# Nanobody substitutions against a halobacterial output domain

The target was a halobacterial output domain-containing protein from Halobaculum.

Target sequence: MSDGETGDDERGDELSGWSLPPSALVVDRVAAAEGTEPVDLRARLYDVVDPEALDRIVERGAPELTVEFRFNGYRVTVDGDGTVLASDAARE

Starting nanobody, numbered sequentially along the chain: QVQLQESGGGLVQAGGSLRLSCAASGSTSGILFTGWYRQAPGKLRELVAAINTYGVVIYADSVKGRFTISRDNAKNTVYLQMNSLKAEDTAVYYCNAIARESGDYYDYWGQGTQVTVSS

Co-folded model of the target and the binder:
Amino acid sequence: MSDGETGDDERGDELSGWSLPPSALVVDRVAAAEGTEPVDLRARLYDVVDPEALDRIVERGAPELTVEFRFNGYRVTVDGDGTVLASDAARE
Amino acid sequence: QVQLQESGGGLVQAGGSLRLSCAASGSTSGILFTGWYRQAPGKLRELVAAINTYGVVIYADSVKGRFTISRDNAKNTVYLQMNSLKAEDTAVYYCNAIARESGDYYDYWGQGTQVTVSS
């Protein structure tokens, strides 16, 4: 989604719920929070978690799970439906 | 090639606490996540918590805030501190490790330890 094209809001027509796997969405959200491209992030996701292992655990789990970790200075939260939040981890 | 040994299960009253341990041995360098699944009679095995070597944690929502997973890298051991236990936590708890070897992903399982929460 870093291609920058925002279409109209998708209304009622859900793509399979998510356009990216959890690991890719993490990178996208942190890069957006930094105001940079994914390739320009100081740390790669692989440096803190194997992306395929993360995706397998989230997808294997029911929607009632939560992943939380630090990545590129952000506290990242992933829930079981693939919703990803990134917040500044300065308070840590 | 990974062996997992659980300990710490038992019988406890509701509201009580237990701490489970999972010691990993063998070819442990490929381990990506270690954690706990549980299986109650008649139910599917479900994730409880997992942690990787960098401290990334995952919790089932039903245990979040009550259970804490942690690791001791020097001992290759993962702990599950279980507080405020409820009858619904009664299950066999299995240690699991997800490892990558030669490009493939493998699950390793311990033998299971019974946790029984009485009213």
């Amino acid at each position: 989604m870093s291609d920058g094209e925002t279409g109209d809001d998708e209304r009622g027509d859900e793509l399979s719920g998510w356009s990216l796997p959890p690991s890719a969405l993490v990178v996208d959200r942190v890069a957006a929070a930094e105001g940079t491209e994914p390739v320009d992030l100081r740390a790669r996701l692989y440096d803190v978690v194997d992306p395929e292992a993360l995706d397998r655990i989230v997808e294997r789990g029911a929607p009632e799970l939560t992943v939380e970790f630090r990545f590129n200075g952000y506290r990242v939260t992933v829930d079981g439906d693939g919703t990803v939040l990134a917040s500044d981890a300065a308070r840590e | 090639q990974v062996q997992l040994q659980e300990s710490g299960g038992g019988l406890v009253q509701a509201g009580g606490s237990l701490r489970l341990s999972c010691a990993a041995s063998g070819s442990t360098s490929g381990i990506l996540f270690t954690g706990w699944y549980r299986q109650a009679p008649g139910k599917l095995r479900e994730l409880v918590a997992a942690i990787n070597t960098y401290g990334v944690v995952i919790y089932a929502d039903s245990v979040k805030g009550r259970f804490t997973i942690s690791r001791d890298n020097a001992k290759n051991t993962v702990y599950l501190q279980m507080n405020s236990l409820k009858a619904e936590d009664t299950a066999v708890y299995y240690c699991n490790a997800i490892a990558r070897e030669s490009g493939d992903y493998y699950d390793y399982w311990g033998q299971g330890t019974q946790v029984t929460v009485s009213s």

All structures and changes in binding described here were computed, and none was measured.

## The helical face and the adjoining strand

The first step combined F33D and Y59I in the binder. F33, in CDR1, had rested against target V49, A53 and I57, while Y59, in CDR2, had formed a backbone hydrogen bond with target T66. With both applied, predicted binding went down sharply, and the starting design remained the incumbent, or best so far. The variant could not be placed reliably on the target. Burying a carboxylate against a nonpolar patch was a plausible cause, although the two substitutions could not be separated.

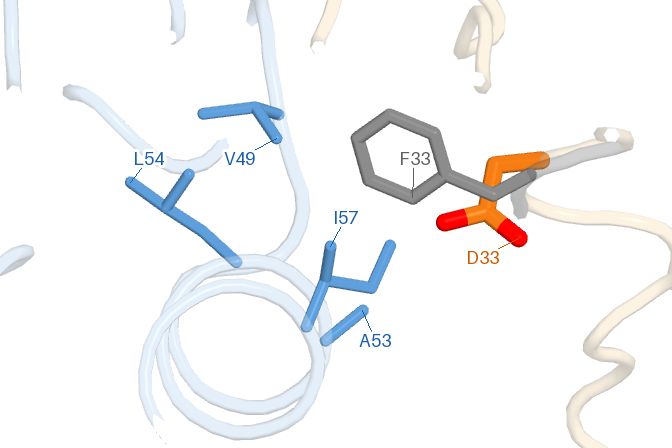
F33D overlaid on the earlier pose near target V49, A53, L54 and I57, with the old side chain gray, the new one orange and target residues blue. These views use one predicted model apiece and draw its polar contacts as dashes; only those that persist from model to model count as bonds in the text.

The next substitution, R100K, changed a CDR3 arginine that only grazed target D50. The computed verdict was an improved binder, which became the incumbent. Lysine kept the positive charge and the same marginal contact, so the contacts did not explain the gain.

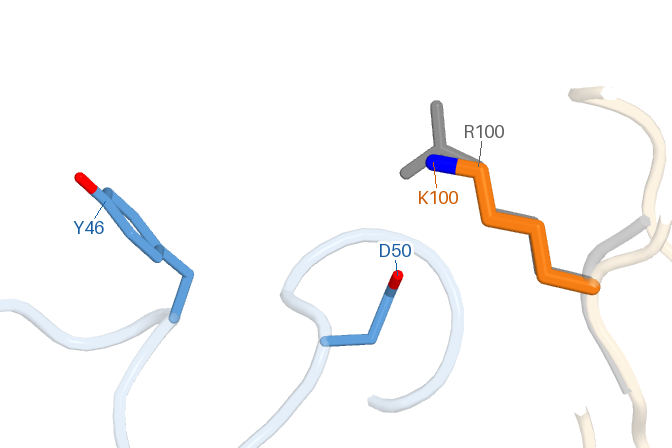
R100K beside target Y46 and D50.

F33L and V57D were then introduced together. Binder F33 had covered target V49, A53 and I57, and binder V57, in CDR2, had paired through its backbone with target E68. Predicted affinity fell steeply, and neither was kept. No dependable complex emerged. Leucine may have covered the patch poorly, while aspartate, which is ill suited to strands, could have been repelled by target E68.

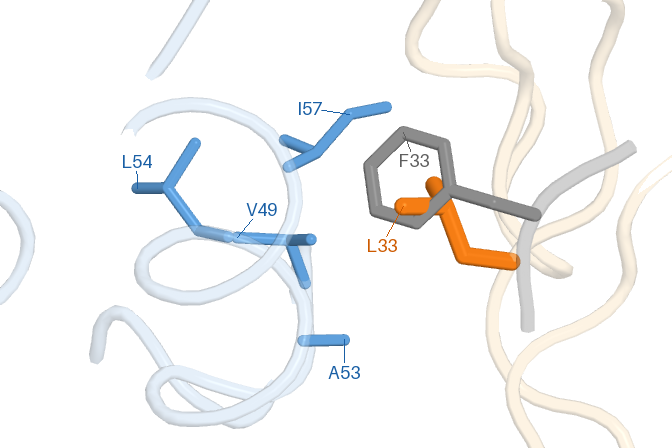
F33L with target V49, A53, L54 and I57.

Another step paired F33V, at the same nonpolar patch, with Y105Q. Y105, in CDR3, had hydrogen-bonded to target D50 and lain against D50, E52 and R56. The model suggested an affinity far lower than before, and the incumbent stood. The binding geometry was left uncertain. Each substitution removed an aromatic ring from the interface, and either or both might have been responsible.

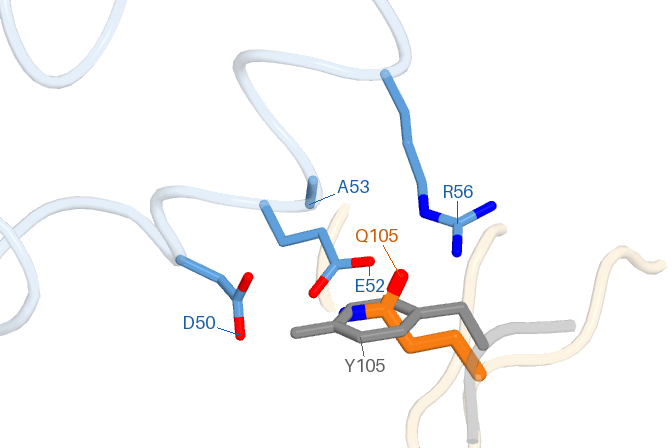
Y105Q overlaid on the earlier pose, with target D50, E52, A53 and R56.

## Between helix and strand

I58V shortened a CDR2 side chain that touched I57 on the target's helix and L65 and V67 on its strand. The variant was probably a better binder, according to the prediction, and became the incumbent, now carrying R100K and I58V. Valine retained target I57 and V67 but gave up L65, while binder I98 gained contact with target R60. The smaller branched side chain may have let the surfaces settle together more comfortably while still suiting a strand.

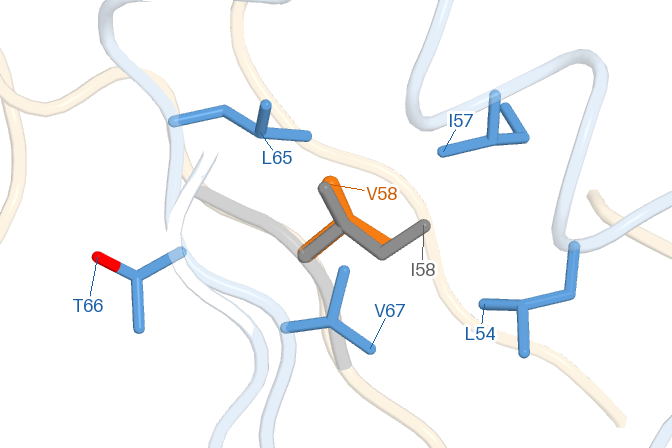
I58V among target L54, I57, L65, T66 and V67.

## The charged side of the helix

D107T replaced the CDR3 aspartate that formed a salt bridge with target R60. Following this substitution, the nanobody was expected to bind much more weakly, and the aspartate was retained. The model could not settle on a trustworthy arrangement. Threonine is neutral and cannot supply a countercharge to arginine, suggesting that the salt bridge helped to anchor CDR3.

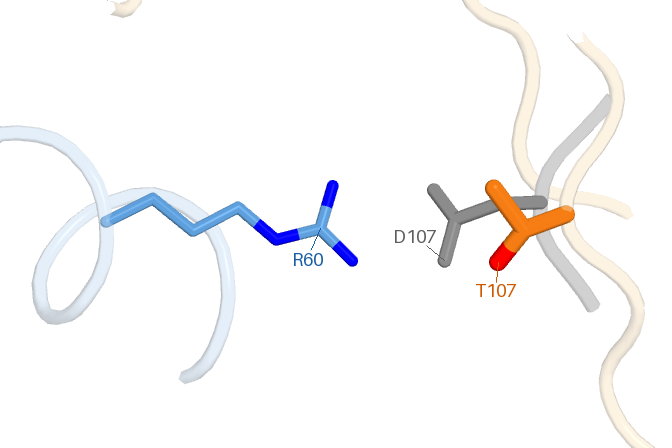
D107T overlaid on the earlier pose, opposite target R60.

Y105G removed the side chain that had hydrogen-bonded to target D50 and also covered E52 and R56. Modelled binding went down by a wide margin, leaving the incumbent unchanged. Glycine scarcely reached target R56. Binder K100 acquired salt bridges to target D50 and E52, but contacts were lost between binder Y37 and target R60 and between binder V56 and target V49, as was a salt bridge from binder K64 to target E68. The new charge pairs apparently could not offset an uncovered helix surface and, perhaps, a more flexible loop.

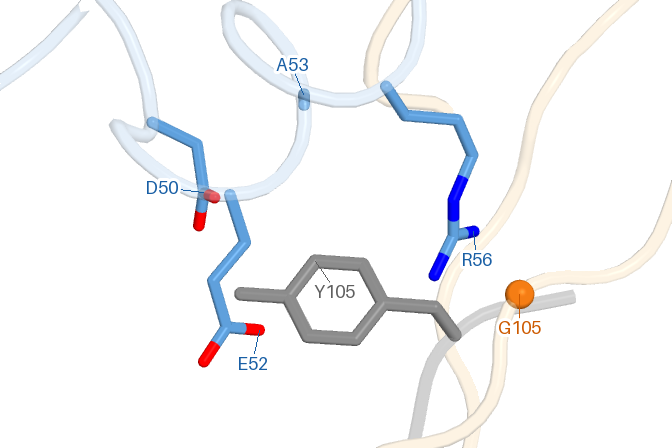
Y105G with target D50, E52, A53 and R56.

## CDR2 and the nonpolar patch

N52M and Y59N altered two hydrogen-bonding positions in CDR2: N52 had bonded to the backbone of target V48, and Y59 had paired with target T66. The predicted verdict was a severely impaired binder, which was set aside. N59 preserved the backbone pairing, but M52 lost the bond to target V48 and lay against target A53, L54 and I57 instead. Binder F33 shifted from target V49 toward R56, and binder L32 left target D50. Binder L47 and Y54 found new contacts, with target I57 and Y46 respectively. Methionine may have intruded on the patch used by F33, although a contribution from Y59N could not be excluded.

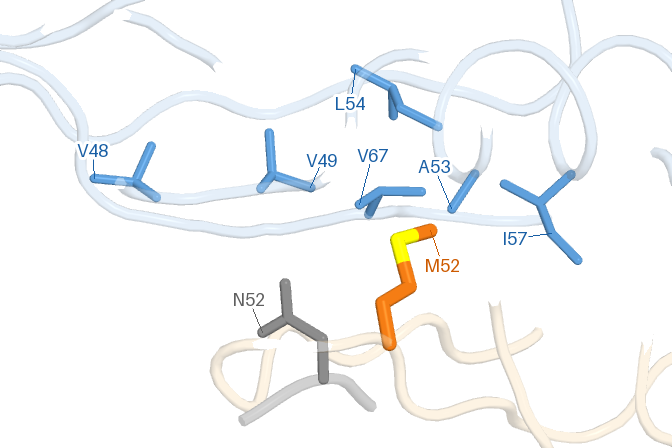
N52M with target V48, V49, A53, L54, I57 and V67.

V58P changed the binder valine that sat against target I57 and V67. Computed affinity fell markedly, so valine stayed. No credible bound structure was obtained. Proline lacks a backbone amide hydrogen and restricts the chain, and it probably distorted the segment in which binder V57 and Y59 paired with the target's strand.

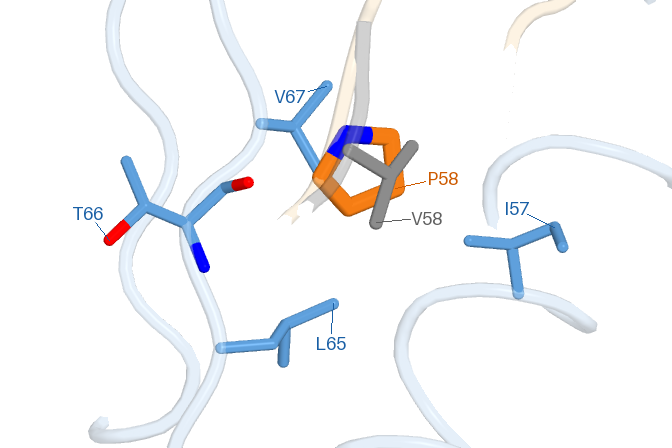
V58P overlaid on the earlier pose, with target I57, L65, T66 and V67.

N52A was next combined with I98W. Binder N52 had bonded to the backbone of target V48, and I98, in CDR3, had touched target I57 and R60. The model put affinity well below that of the incumbent, and both were discarded. Alanine made no persistent contact, whereas tryptophan spread across target R56, I57 and R60. Binder K100 gained a salt bridge to target E52, but binder L32, F33 and Y37 lost contact with target D50, V49 and R60, respectively. Those same losses had accompanied N52M, hinting that the asparagine held the binder in register, though the bulk of tryptophan could also have displaced it.

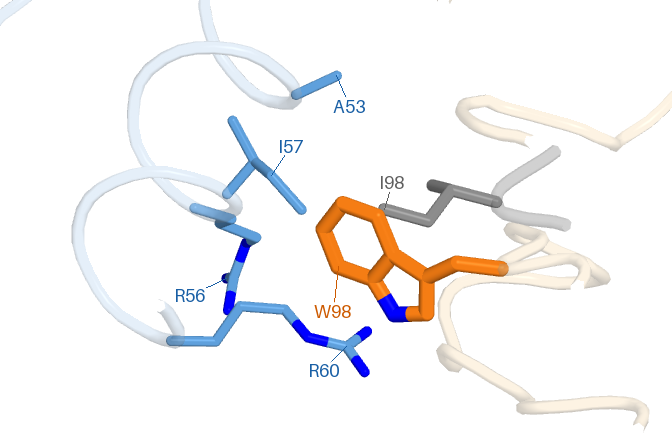
I98W with target A53, R56, I57 and R60.

F33L was then made alone, replacing the ring that lay over target V49, A53 and I57. The prediction marked this as a much worse binder, and it was not adopted. Again the complex was poorly defined. Since leucine is also nonpolar, hydrophobicity alone seemed insufficient, and the broad, flat shape of phenylalanine probably mattered. F33L could therefore have accounted for the earlier loss with V57D.

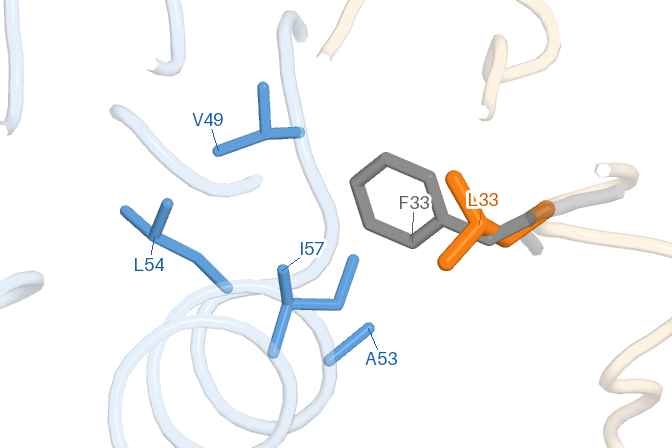
F33L facing target V49, A53, L54 and I57.

Y54G and I98L formed the next step. Binder Y54, in CDR2, had leaned on target V48, and binder I98 on target I57 and R60. Following these substitutions, the nanobody was predicted to bind more strongly, and both joined R100K and I58V in the incumbent. G54 only brushed target V48, while L98 kept target I57 and exchanged R60 for A53. Leucine may have fitted the nonpolar face of the helix better, or glycine may have eased the CDR2 turn; neither was tested alone.

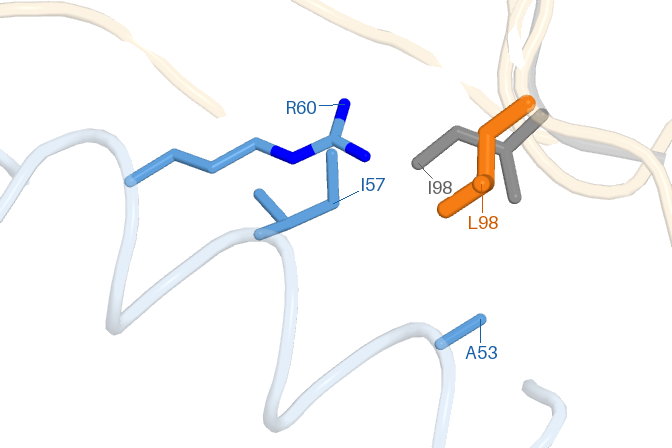
I98L with target A53, I57 and R60.

## The edge of the strand and the polar rim

N52R and Y59W placed larger side chains at the binder positions that had hydrogen-bonded to the backbones of target V48 and T66. With these applied, expected binding went down greatly, and the incumbent was kept. The variant's placement was unresolved. Arginine was probably too long to reproduce the asparagine's bond, consistent with the losses seen with methionine and alanine, which cannot form it. Each of those variants, however, carried a second substitution, as this one did.

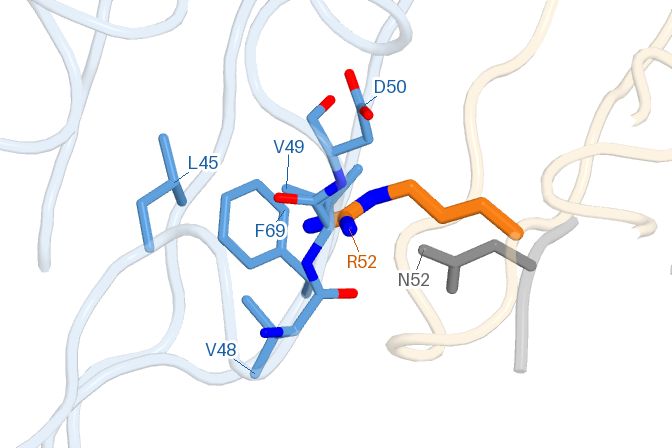
N52R overlaid on the earlier pose, with target L45, V48, V49, D50 and F69.

F33L was subsequently paired with V58I, which restored the original isoleucine. Binder F33 had contacted target V49, A53 and I57, and binder V58 had contacted target I57 and V67. The computed verdict was a heavily impaired binder, and neither substitution was carried forward. No convincing complex was found. F33L had produced a similar loss alone, so the result said little about isoleucine except that it did not rescue the leucine variant.

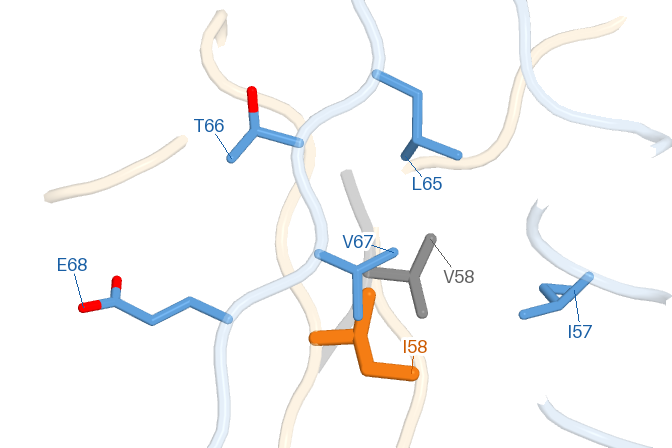
V58I with target I57, L65, T66, V67 and E68.

Y105E introduced an acid in place of the binder tyrosine that bonded to target D50 and lay along E52 and R56. Predicted affinity held roughly steady, and the incumbent was not replaced. Glutamate formed a salt bridge with target R56 but sat near the like charges of target D50 and E52, while binder K100 gained a salt bridge to target E52. Attraction and repulsion may have roughly balanced. Set beside the glycine result, this suggested that the position needed a side chain able to engage the helix, though not necessarily a ring.

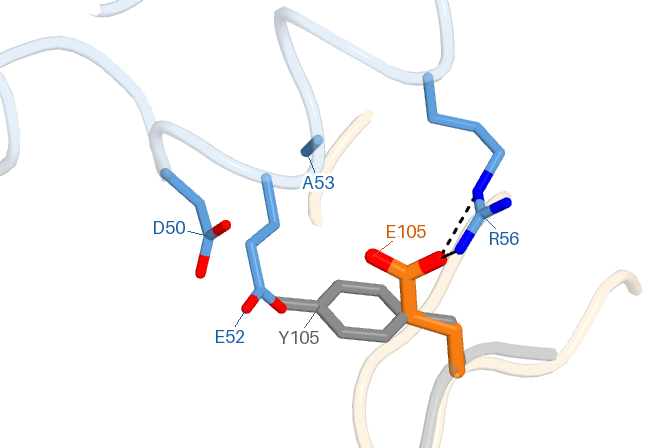
Y105E with target D50, E52, A53 and R56.

G55A added a methyl group to a CDR2 glycine that had only fleeting contact with target E68 and F69. The model left affinity about where it was, and glycine was retained. Alanine was equally peripheral, so the methyl group apparently neither filled useful space nor caused a clash.

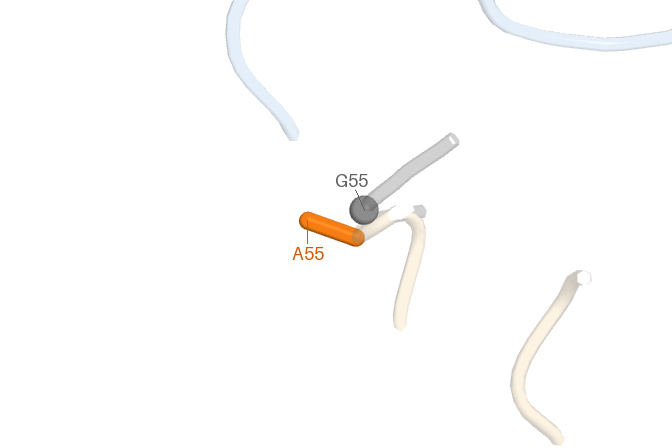
G55A, with no target residue near enough to be drawn.

## The interface as a whole

The best design carried Y54G, I58V, I98L and R100K. It was predicted to bind far better than the starting nanobody, with a confidently modelled interface.

Final sequence: QVQLQESGGGLVQAGGSLRLSCAASGSTSGILFTGWYRQAPGKLRELVAAINTGGVVVYADSVKGRFTISRDNAKNTVYLQMNSLKAEDTAVYYCNALAKESGDYYDYWGQGTQVTVSS

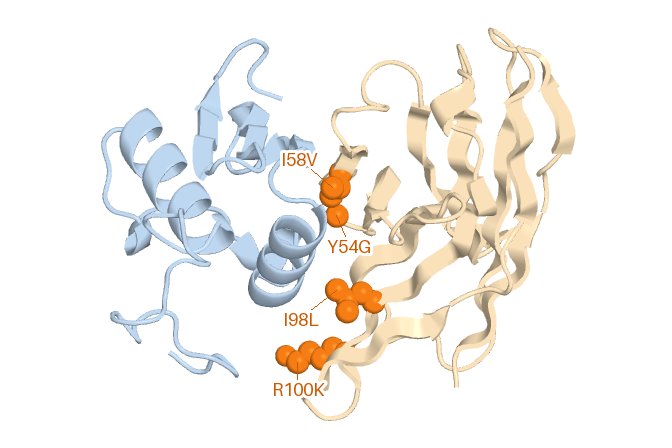
The final complex, with the target pale blue, the binder pale orange and the side chains that differ from the start as orange spheres.

The predictions favored nonpolar coverage of target V49, A53 and I57, with phenylalanine at binder position 33 flanked by L32 and L98. Every variant lacking that phenylalanine fared far worse. At binder position 58, between target I57 and V67, valine was preferred to isoleucine. Along the target's strand, the favored design paired the backbones of binder V57, Y59 and D61 with target E68, T66 and E64, an arrangement that argued against proline in this segment.

Around this core, the predictions favored an acid at binder position 107 facing target R60, which also hydrogen-bonded to framework Y37. Tyrosine or glutamate served at binder position 105, and lysine was preferred to arginine at 100. On less direct evidence, asparagine was favored at binder position 52 for its bond to the target's backbone. Binder position 54 did not need its ring, at least alongside L98, and 55 accepted alanine. The changes to avoid, by these predictions, were replacing binder F33 with a smaller side chain, removing the charge at 107, stripping 105 to glycine and, more tentatively, disturbing 52 or putting a bulky ring at 98.